# Mutational analysis of a minibinder against ribosomal protein bL12c

The target is large ribosomal subunit protein bL12c from asterids, possibly a single domain of it.

Target sequence: MLQIHKEKAAEKTAFDVKLEKFDAAAKIKVIKEVRAFTNLGLKEAEDLVERVPGLLKQGVTKEVANDMIEKIKSFGGVAVM

Starting binder sequence: SLEEDKKILEIVKNLVLGLLNIVKELKLDDEGKEKIKDIIIPIFEKYFKMVKSEEIQKEMTSFVIKVMIEIGNQ

Predicted structure:
Amino acid sequence: MLQIHKEKAAEKTAFDVKLEKFDAAAKIKVIKEVRAFTNLGLKEAEDLVERVPGLLKQGVTKEVANDMIEKIKSFGGVAVM
Amino acid sequence: SLEEDKKILEIVKNLVLGLLNIVKELKLDDEGKEKIKDIIIPIFEKYFKMVKSEEIQKEMTSFVIKVMIEIGNQ
């Protein structure tokens, strides 16, 4: 009866999205769009973009990760999962 | 040339400062601020591509980011 100690998988087994690089001409657009993905402030988003390669989001579904990668590609970046 | 790149930088600075002044003078709400930021992006991208000096490209980028932050702080 008492299998209450069964360890739950606390972490998602889904995908992480990493911003690899971006065209320098697109940097300001990338910062704006990263804010939308991450709900960061403008300064925090600038810092994230300045420190590429860097993690954008953890534990998202494959569909969400692909959507982020395609959006990032559309405004001049490269992201991977 | 570096001289041409410096002139381009000054054009961009004046354009984005003018847009910041519009935000201030008209006391634009969040929607209006977003529209101004959307206008700045293509201006930056166009002139950035015209600049050959990496130093001037970096200065232009830093300045425009500063103005974008200031617009959000209005």

All structures and changes in binding described here are computed predictions, not measurements.

## 1. E34->D and E45->S

Both mutations lie in binder helix 2, where E34 grazes target K32 and E45 lightly touches target A25, A26 and K29. Predicted engagement of the target wanes, and the starting design remains the parent. The variant cannot be placed reliably on the target, so neither shortened side chain can be singled out as the cause.

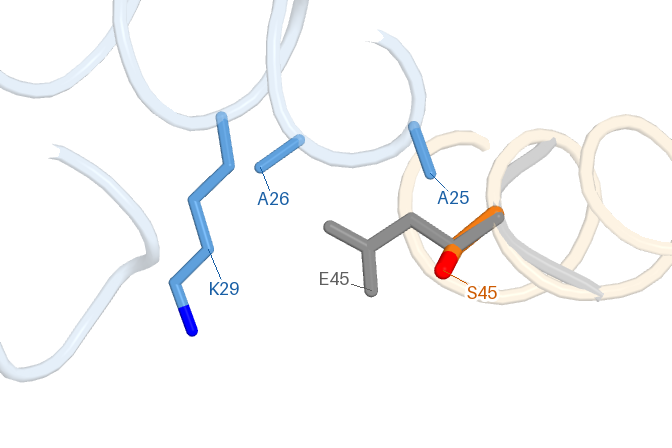
E45->S overlaid on the parent's pose, with the old side chain gray, the new one orange and target A25, A26 and K29 blue. Here and below, any dashes link polar atoms that lie close in one sampled model; the text follows the consensus of the predictions, so the two can differ.

## 2. I69->F

The I69->F variant alters a helix 3 residue that rests against target L42. It is predicted to bind neither more strongly nor more weakly than the parent, and is set aside. Phenylalanine meets the same leucine, suggesting that extra hydrophobic bulk fits here but adds little.

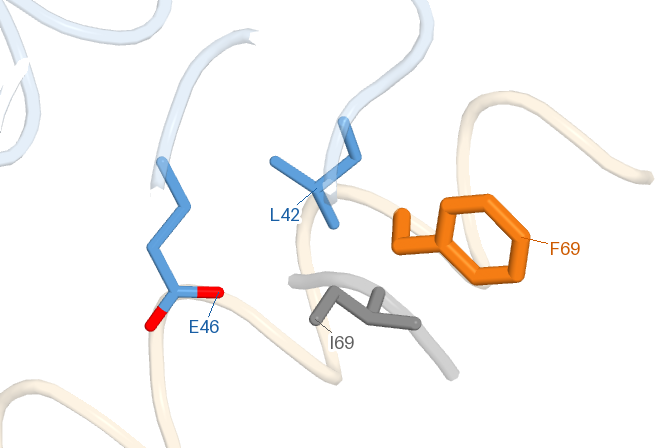
I69->F with target L42 and E46.

## 3. F44->H

Binder F44, in helix 2, lies against target I28. Under F44->H, predicted affinity goes up, and the variant becomes the parent. Histidine keeps the I28 contact, while binder E45 settles against target A25. The smaller, more polar ring may let the helix seat more closely.

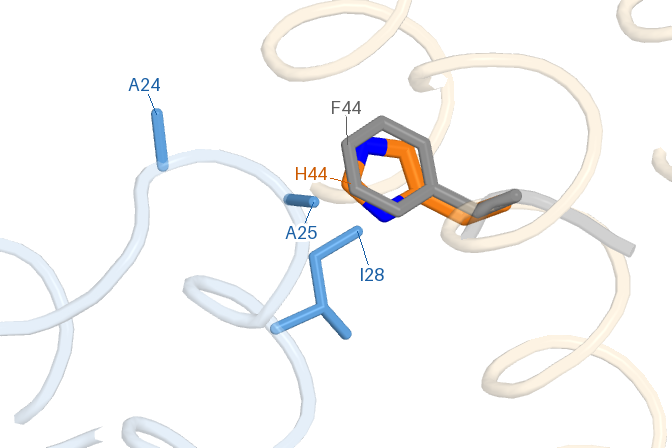
F44->H with target A24, A25 and I28.

## 4. D38->F

Binder D38, in helix 2, forms a salt bridge with target K32. In terms of predicted binding, D38->F makes the design inferior to the parent, so D38 stays. The ring touches K32 but cannot pair with its charge. A new salt bridge from binder E45 to target K29 apparently does not compensate in this parent.

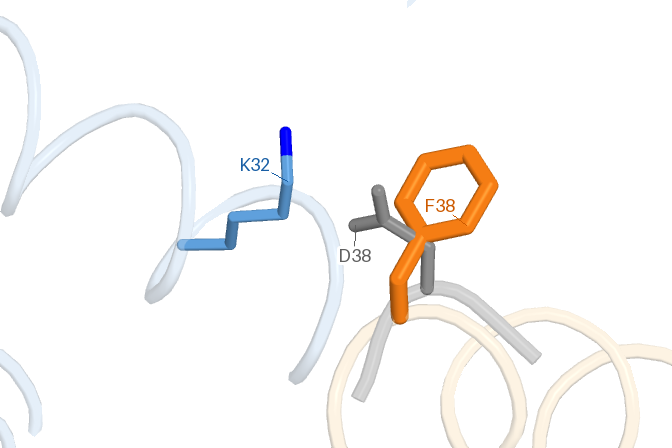
D38->F with target K32.

## 5. I41->W

I41->W enlarges a helix 2 residue nestled against target K29 and K32. Modelled engagement wanes sharply, and I41 is retained. No dependable bound arrangement emerges. Isoleucine probably fits against the hydrocarbon stems of these lysines, where an indole ring may be too large.

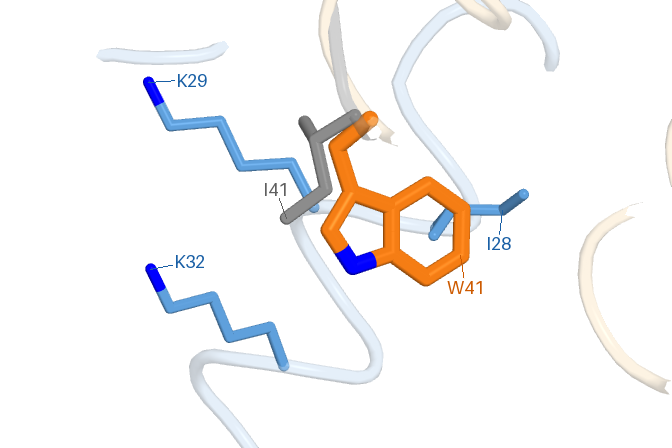
I41->W overlaid on the parent's pose, with target I28, K29 and K32.

## 6. K49->Y

The K49->Y variant replaces a helix 2 lysine that contacts target A25. It is predicted to be the weaker binder and is dropped. Tyrosine still reaches A25, but binder E45 loses its contact with that alanine. A rigid ring may suit this spot less well than a flexible chain.

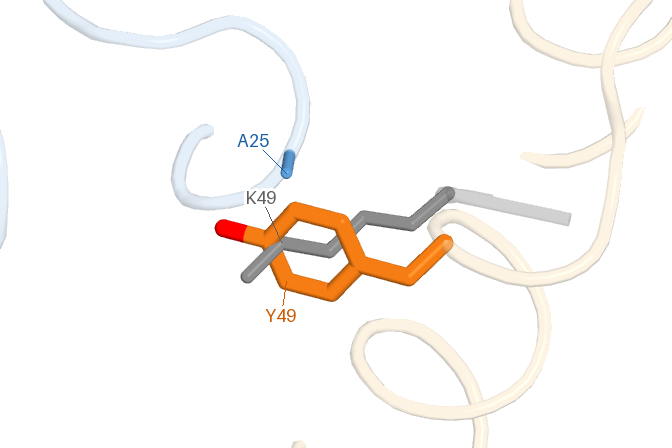
K49->Y with target A25.

## 7. F48->L

Binder F48, in helix 2, covers target A24 and A25. Under F48->L, computed affinity goes down steeply, and the parent stands. The variant's position on the target is uncertain. Alanines offer a shallow nonpolar surface, which a broad aromatic ring plausibly covers better than a shorter, branched leucine.

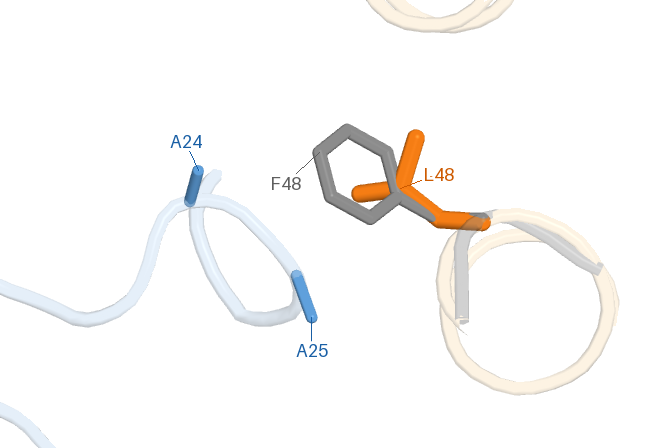
F48->L overlaid on the parent's pose, with target A24 and A25.

## 8. I41->V and K49->Y

In binder helix 2, I41 contacts target K29 and K32, and K49 contacts target A25. Together, I41->V and K49->Y are expected to make binding inferior to the parent's, and neither is kept. Valine holds K29 but no longer reaches K32. Tyrosine stays on A25 while binder E45 again loses it, and binder I69 gains target K43. Because K49->Y is unfavorable alone, valine's share of the decline is unclear.

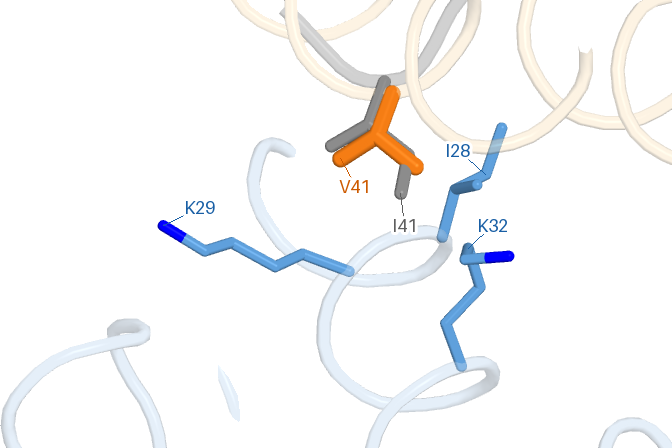
I41->V with target I28, K29 and K32.

## 9. E45->K

E45->K reverses the charge of a helix 2 residue that leans on target A25. Predicted engagement falls off greatly, and the parent is unchanged. Without a reliable model of the complex, contacts cannot explain the loss. Nearby target lysines such as K29 might disfavor a positive charge, although this could depend on how this particular parent sits.

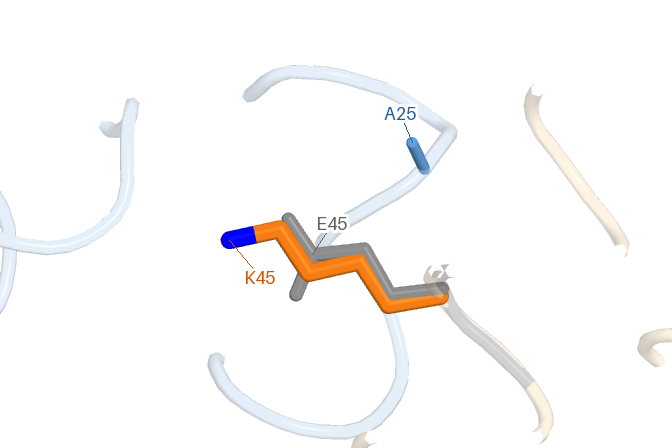
E45->K overlaid on the parent's pose, with target A25.

## 10. D38->H

The D38->H variant replaces the helix 2 aspartate paired with target K32. It is modelled as the weaker binder and is not kept. Histidine touches K32 and hydrogen bonds to it, binder E45 gains a salt bridge to target K29, and binder M68 loses target I28. Either the lost charge pair or the lost hydrophobic contact could be responsible.

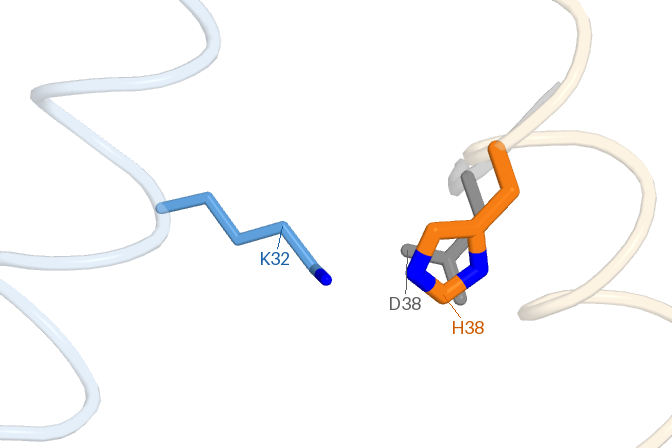
D38->H with target K32.

## 11. K37->L

Binder K37, in helix 2, holds its positive charge close to that of target R35. Under K37->L, predicted affinity goes up substantially, and the variant becomes the parent. Leucine lies against target K32, binder E34 forms a salt bridge with that lysine, and binder I69 reaches target K43. The gain likely reflects relief of charge repulsion together with added nonpolar contact.

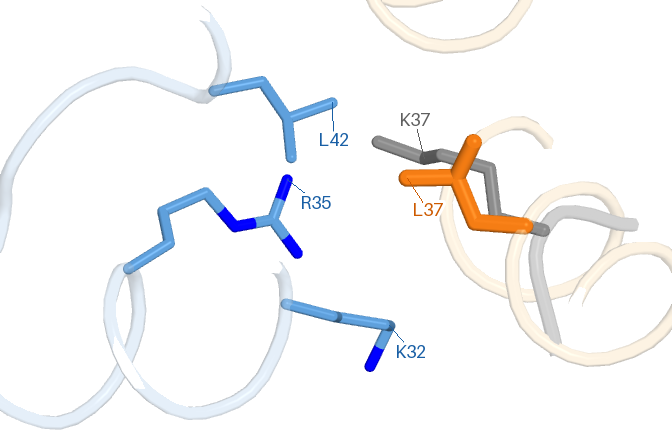
K37->L with target K32, R35 and L42.

## 12. G72->E

Binder G72, near the end of helix 3, has no lasting contact with the target. For predicted binding, G72->E makes the design superior to the parent, and it is carried forward. Glutamate forms a salt bridge with target R35, rests against target G41 and L42, and hydrogen bonds to the L42 backbone. It probably anchors the helix end through polar groups that glycine cannot reach.

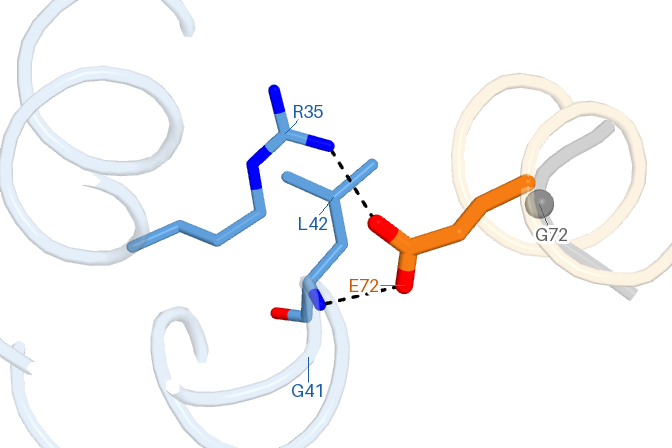
G72->E with target R35, G41 and L42.

## 13. D38->M

D38->M removes the helix 2 carboxylate that bridges to target K32. Computed engagement persists essentially unchanged, and the parent keeps D38. Methionine lies along K32, while binder E34 loses its salt bridge to that lysine and binder L37 loses touch with it. Flexible nonpolar contact may offset these losses, so a charge at position 38 appears dispensable in this parent.

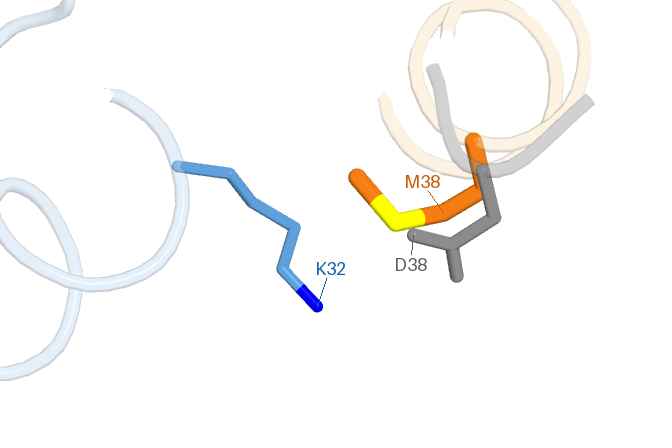
D38->M with target K32.

## 14. H44->Y and I69->D

This variant combines H44->Y in helix 2, facing target I28, with I69->D in helix 3, facing target L42 and K43. It is predicted to be by far the weaker binder and is discarded. Tyrosine keeps I28, but aspartate only brushes L42. Binder I65 loses target I31, and binder E72 loses target G41 and its hydrogen bond to L42. A charge beside that leucine plausibly loosens helix 3, though tyrosine may also contribute.

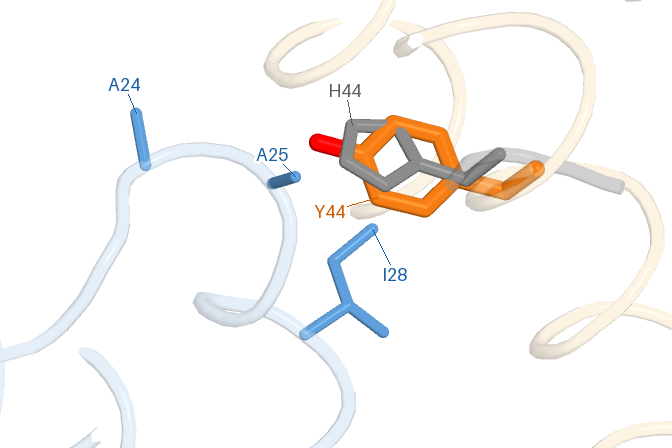
H44->Y with target A24, A25 and I28.

## 15. E34->A

Binder E34, in helix 2, now touches target K32 and forms salt bridges with it and target R35. Under E34->A, expected affinity goes down, so E34 stays. Alanine makes no persistent contact, binder L37 loses K32, and binder E72 loses target G41. The long acidic side chain seems to steady the binder against this basic patch.

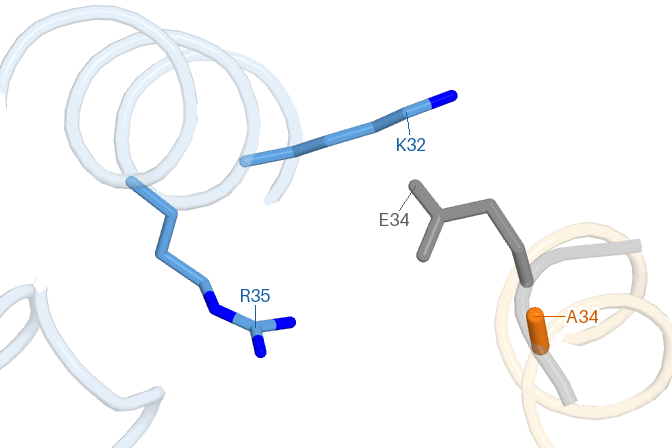
E34->A with target K32 and R35.

## 16. K6->E and I65->L

Binder K6, in helix 1, has no stable target contact, whereas I65, in helix 3, meets target I28, I31 and E46. K6->E with I65->L leaves predicted binding on par with the parent, which is retained. E6 stays out of the interface, and L65 keeps I31 and E46 but not I28. The exact shape at position 65 appears to matter little.

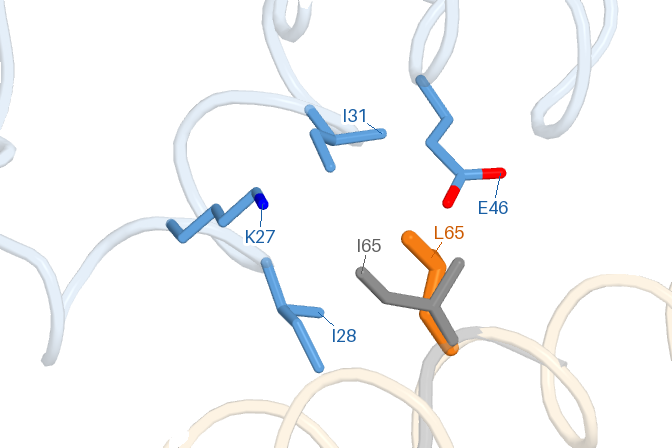
I65->L with target K27, I28, I31 and E46.

## 17. M68->K

M68->K introduces a charge at a helix 3 position that sits against target I28. Predicted engagement wanes severely, and M68 is kept. Lysine still touches I28 but lies close to target R35. Binder E34 loses its bridge to R35, and binder L37 and I69 lose target K32 and K43, respectively. Repulsion by the arginine is the likely cause, echoing the result at position 37.

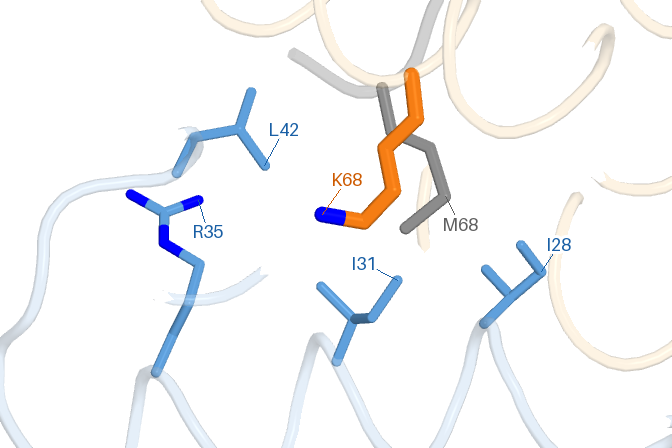
M68->K with target I28, I31, R35 and L42.

## 18. Y47->F and I65->L

This variant pairs Y47->F, at a helix 2 position without sustained target contact, with I65->L, where isoleucine meets target I28, I31 and E46. It is computed to bind neither more strongly nor more weakly, and is not adopted. F47 remains unengaged, and L65 again holds only I31 and E46. The tyrosine hydroxyl seems unimportant to the interface.

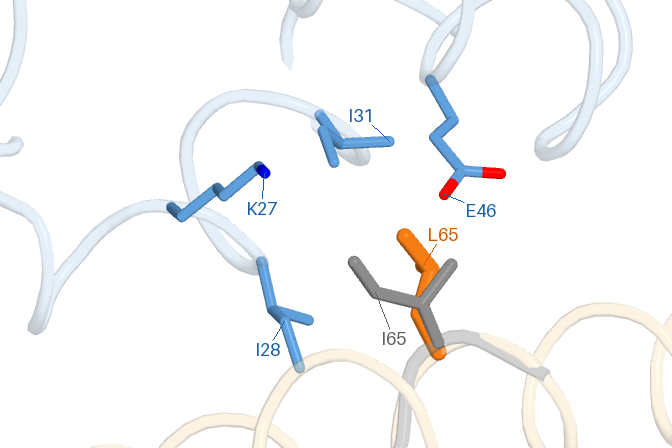
I65->L with target K27, I28, I31 and E46.

## 19. E45->K and I65->S

In this parent, E45 in helix 2 only skims target A25, while I65 in helix 3 contacts target I28, I31 and E46. Under E45->K with I65->S, predicted affinity goes up, and both mutations are kept. K45 remains marginal at A25, and serine trades isoleucine's contacts for a hydrogen bond to E46. A hydroxyl may suit that carboxylate better, but neither mutation is isolated in this parent. The contrast with variant 9 suggests that the effect of K45 depends on the surrounding sequence.

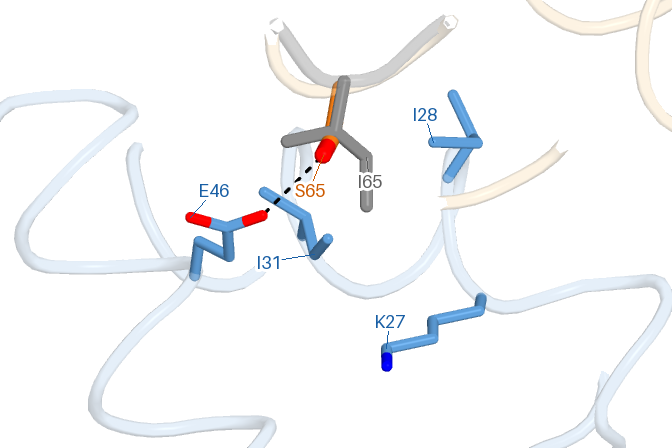
I65->S with target K27, I28, I31 and E46.

## Final design and target preferences

Variant 19 is the best design overall and is predicted to bind far better than the start. It carries K37->L, F44->H, E45->K, I65->S and G72->E.

Final binder sequence: SLEEDKKILEIVKNLVLGLLNIVKELKLDDEGKEKILDIIIPIHKKYFKMVKSEEIQKEMTSFVSKVMIEIENQ

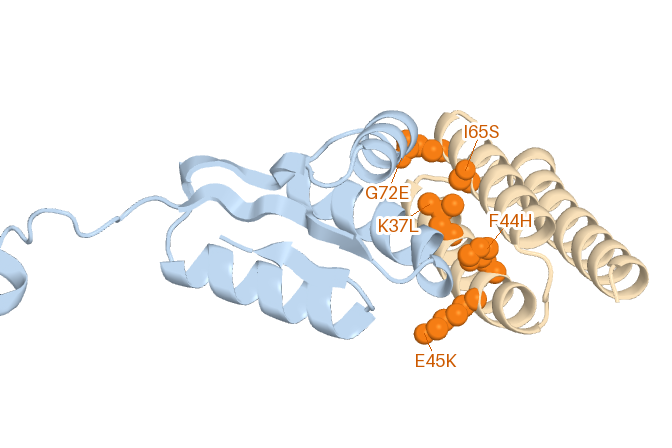
The final complex, with the target pale blue, the binder pale orange and side chains that differ from the start as orange spheres.

The predictions favor a closely fitted, largely nonpolar face on binder helices 2 and 3. Aromatic F48 covers target A24 and A25, and medium-sized I41 lies against target K29 and K32. Binder H44, T61, V64 and M68 surround target I28, with histidine preferred to phenylalanine at 44, while hydrophobic M68 and I69 cover target L42.

Around that face, they favor acids at binder positions 34 and 72 and leucine at 37, facing the basic patch of target K32 and R35. Binder position 38 accepts aspartate or, in a later parent, methionine. Position 65 accommodates an aliphatic residue or, alongside K45, a serine that hydrogen bonds to target E46.

The predictions disfavor positive charge near target R35, as at binder positions 37 and 68. They also disfavor the rings tried at 38, 41 and 49, leucine at 48 and, probably, an acid at 69. Lysine at 45 has support only in the final combination.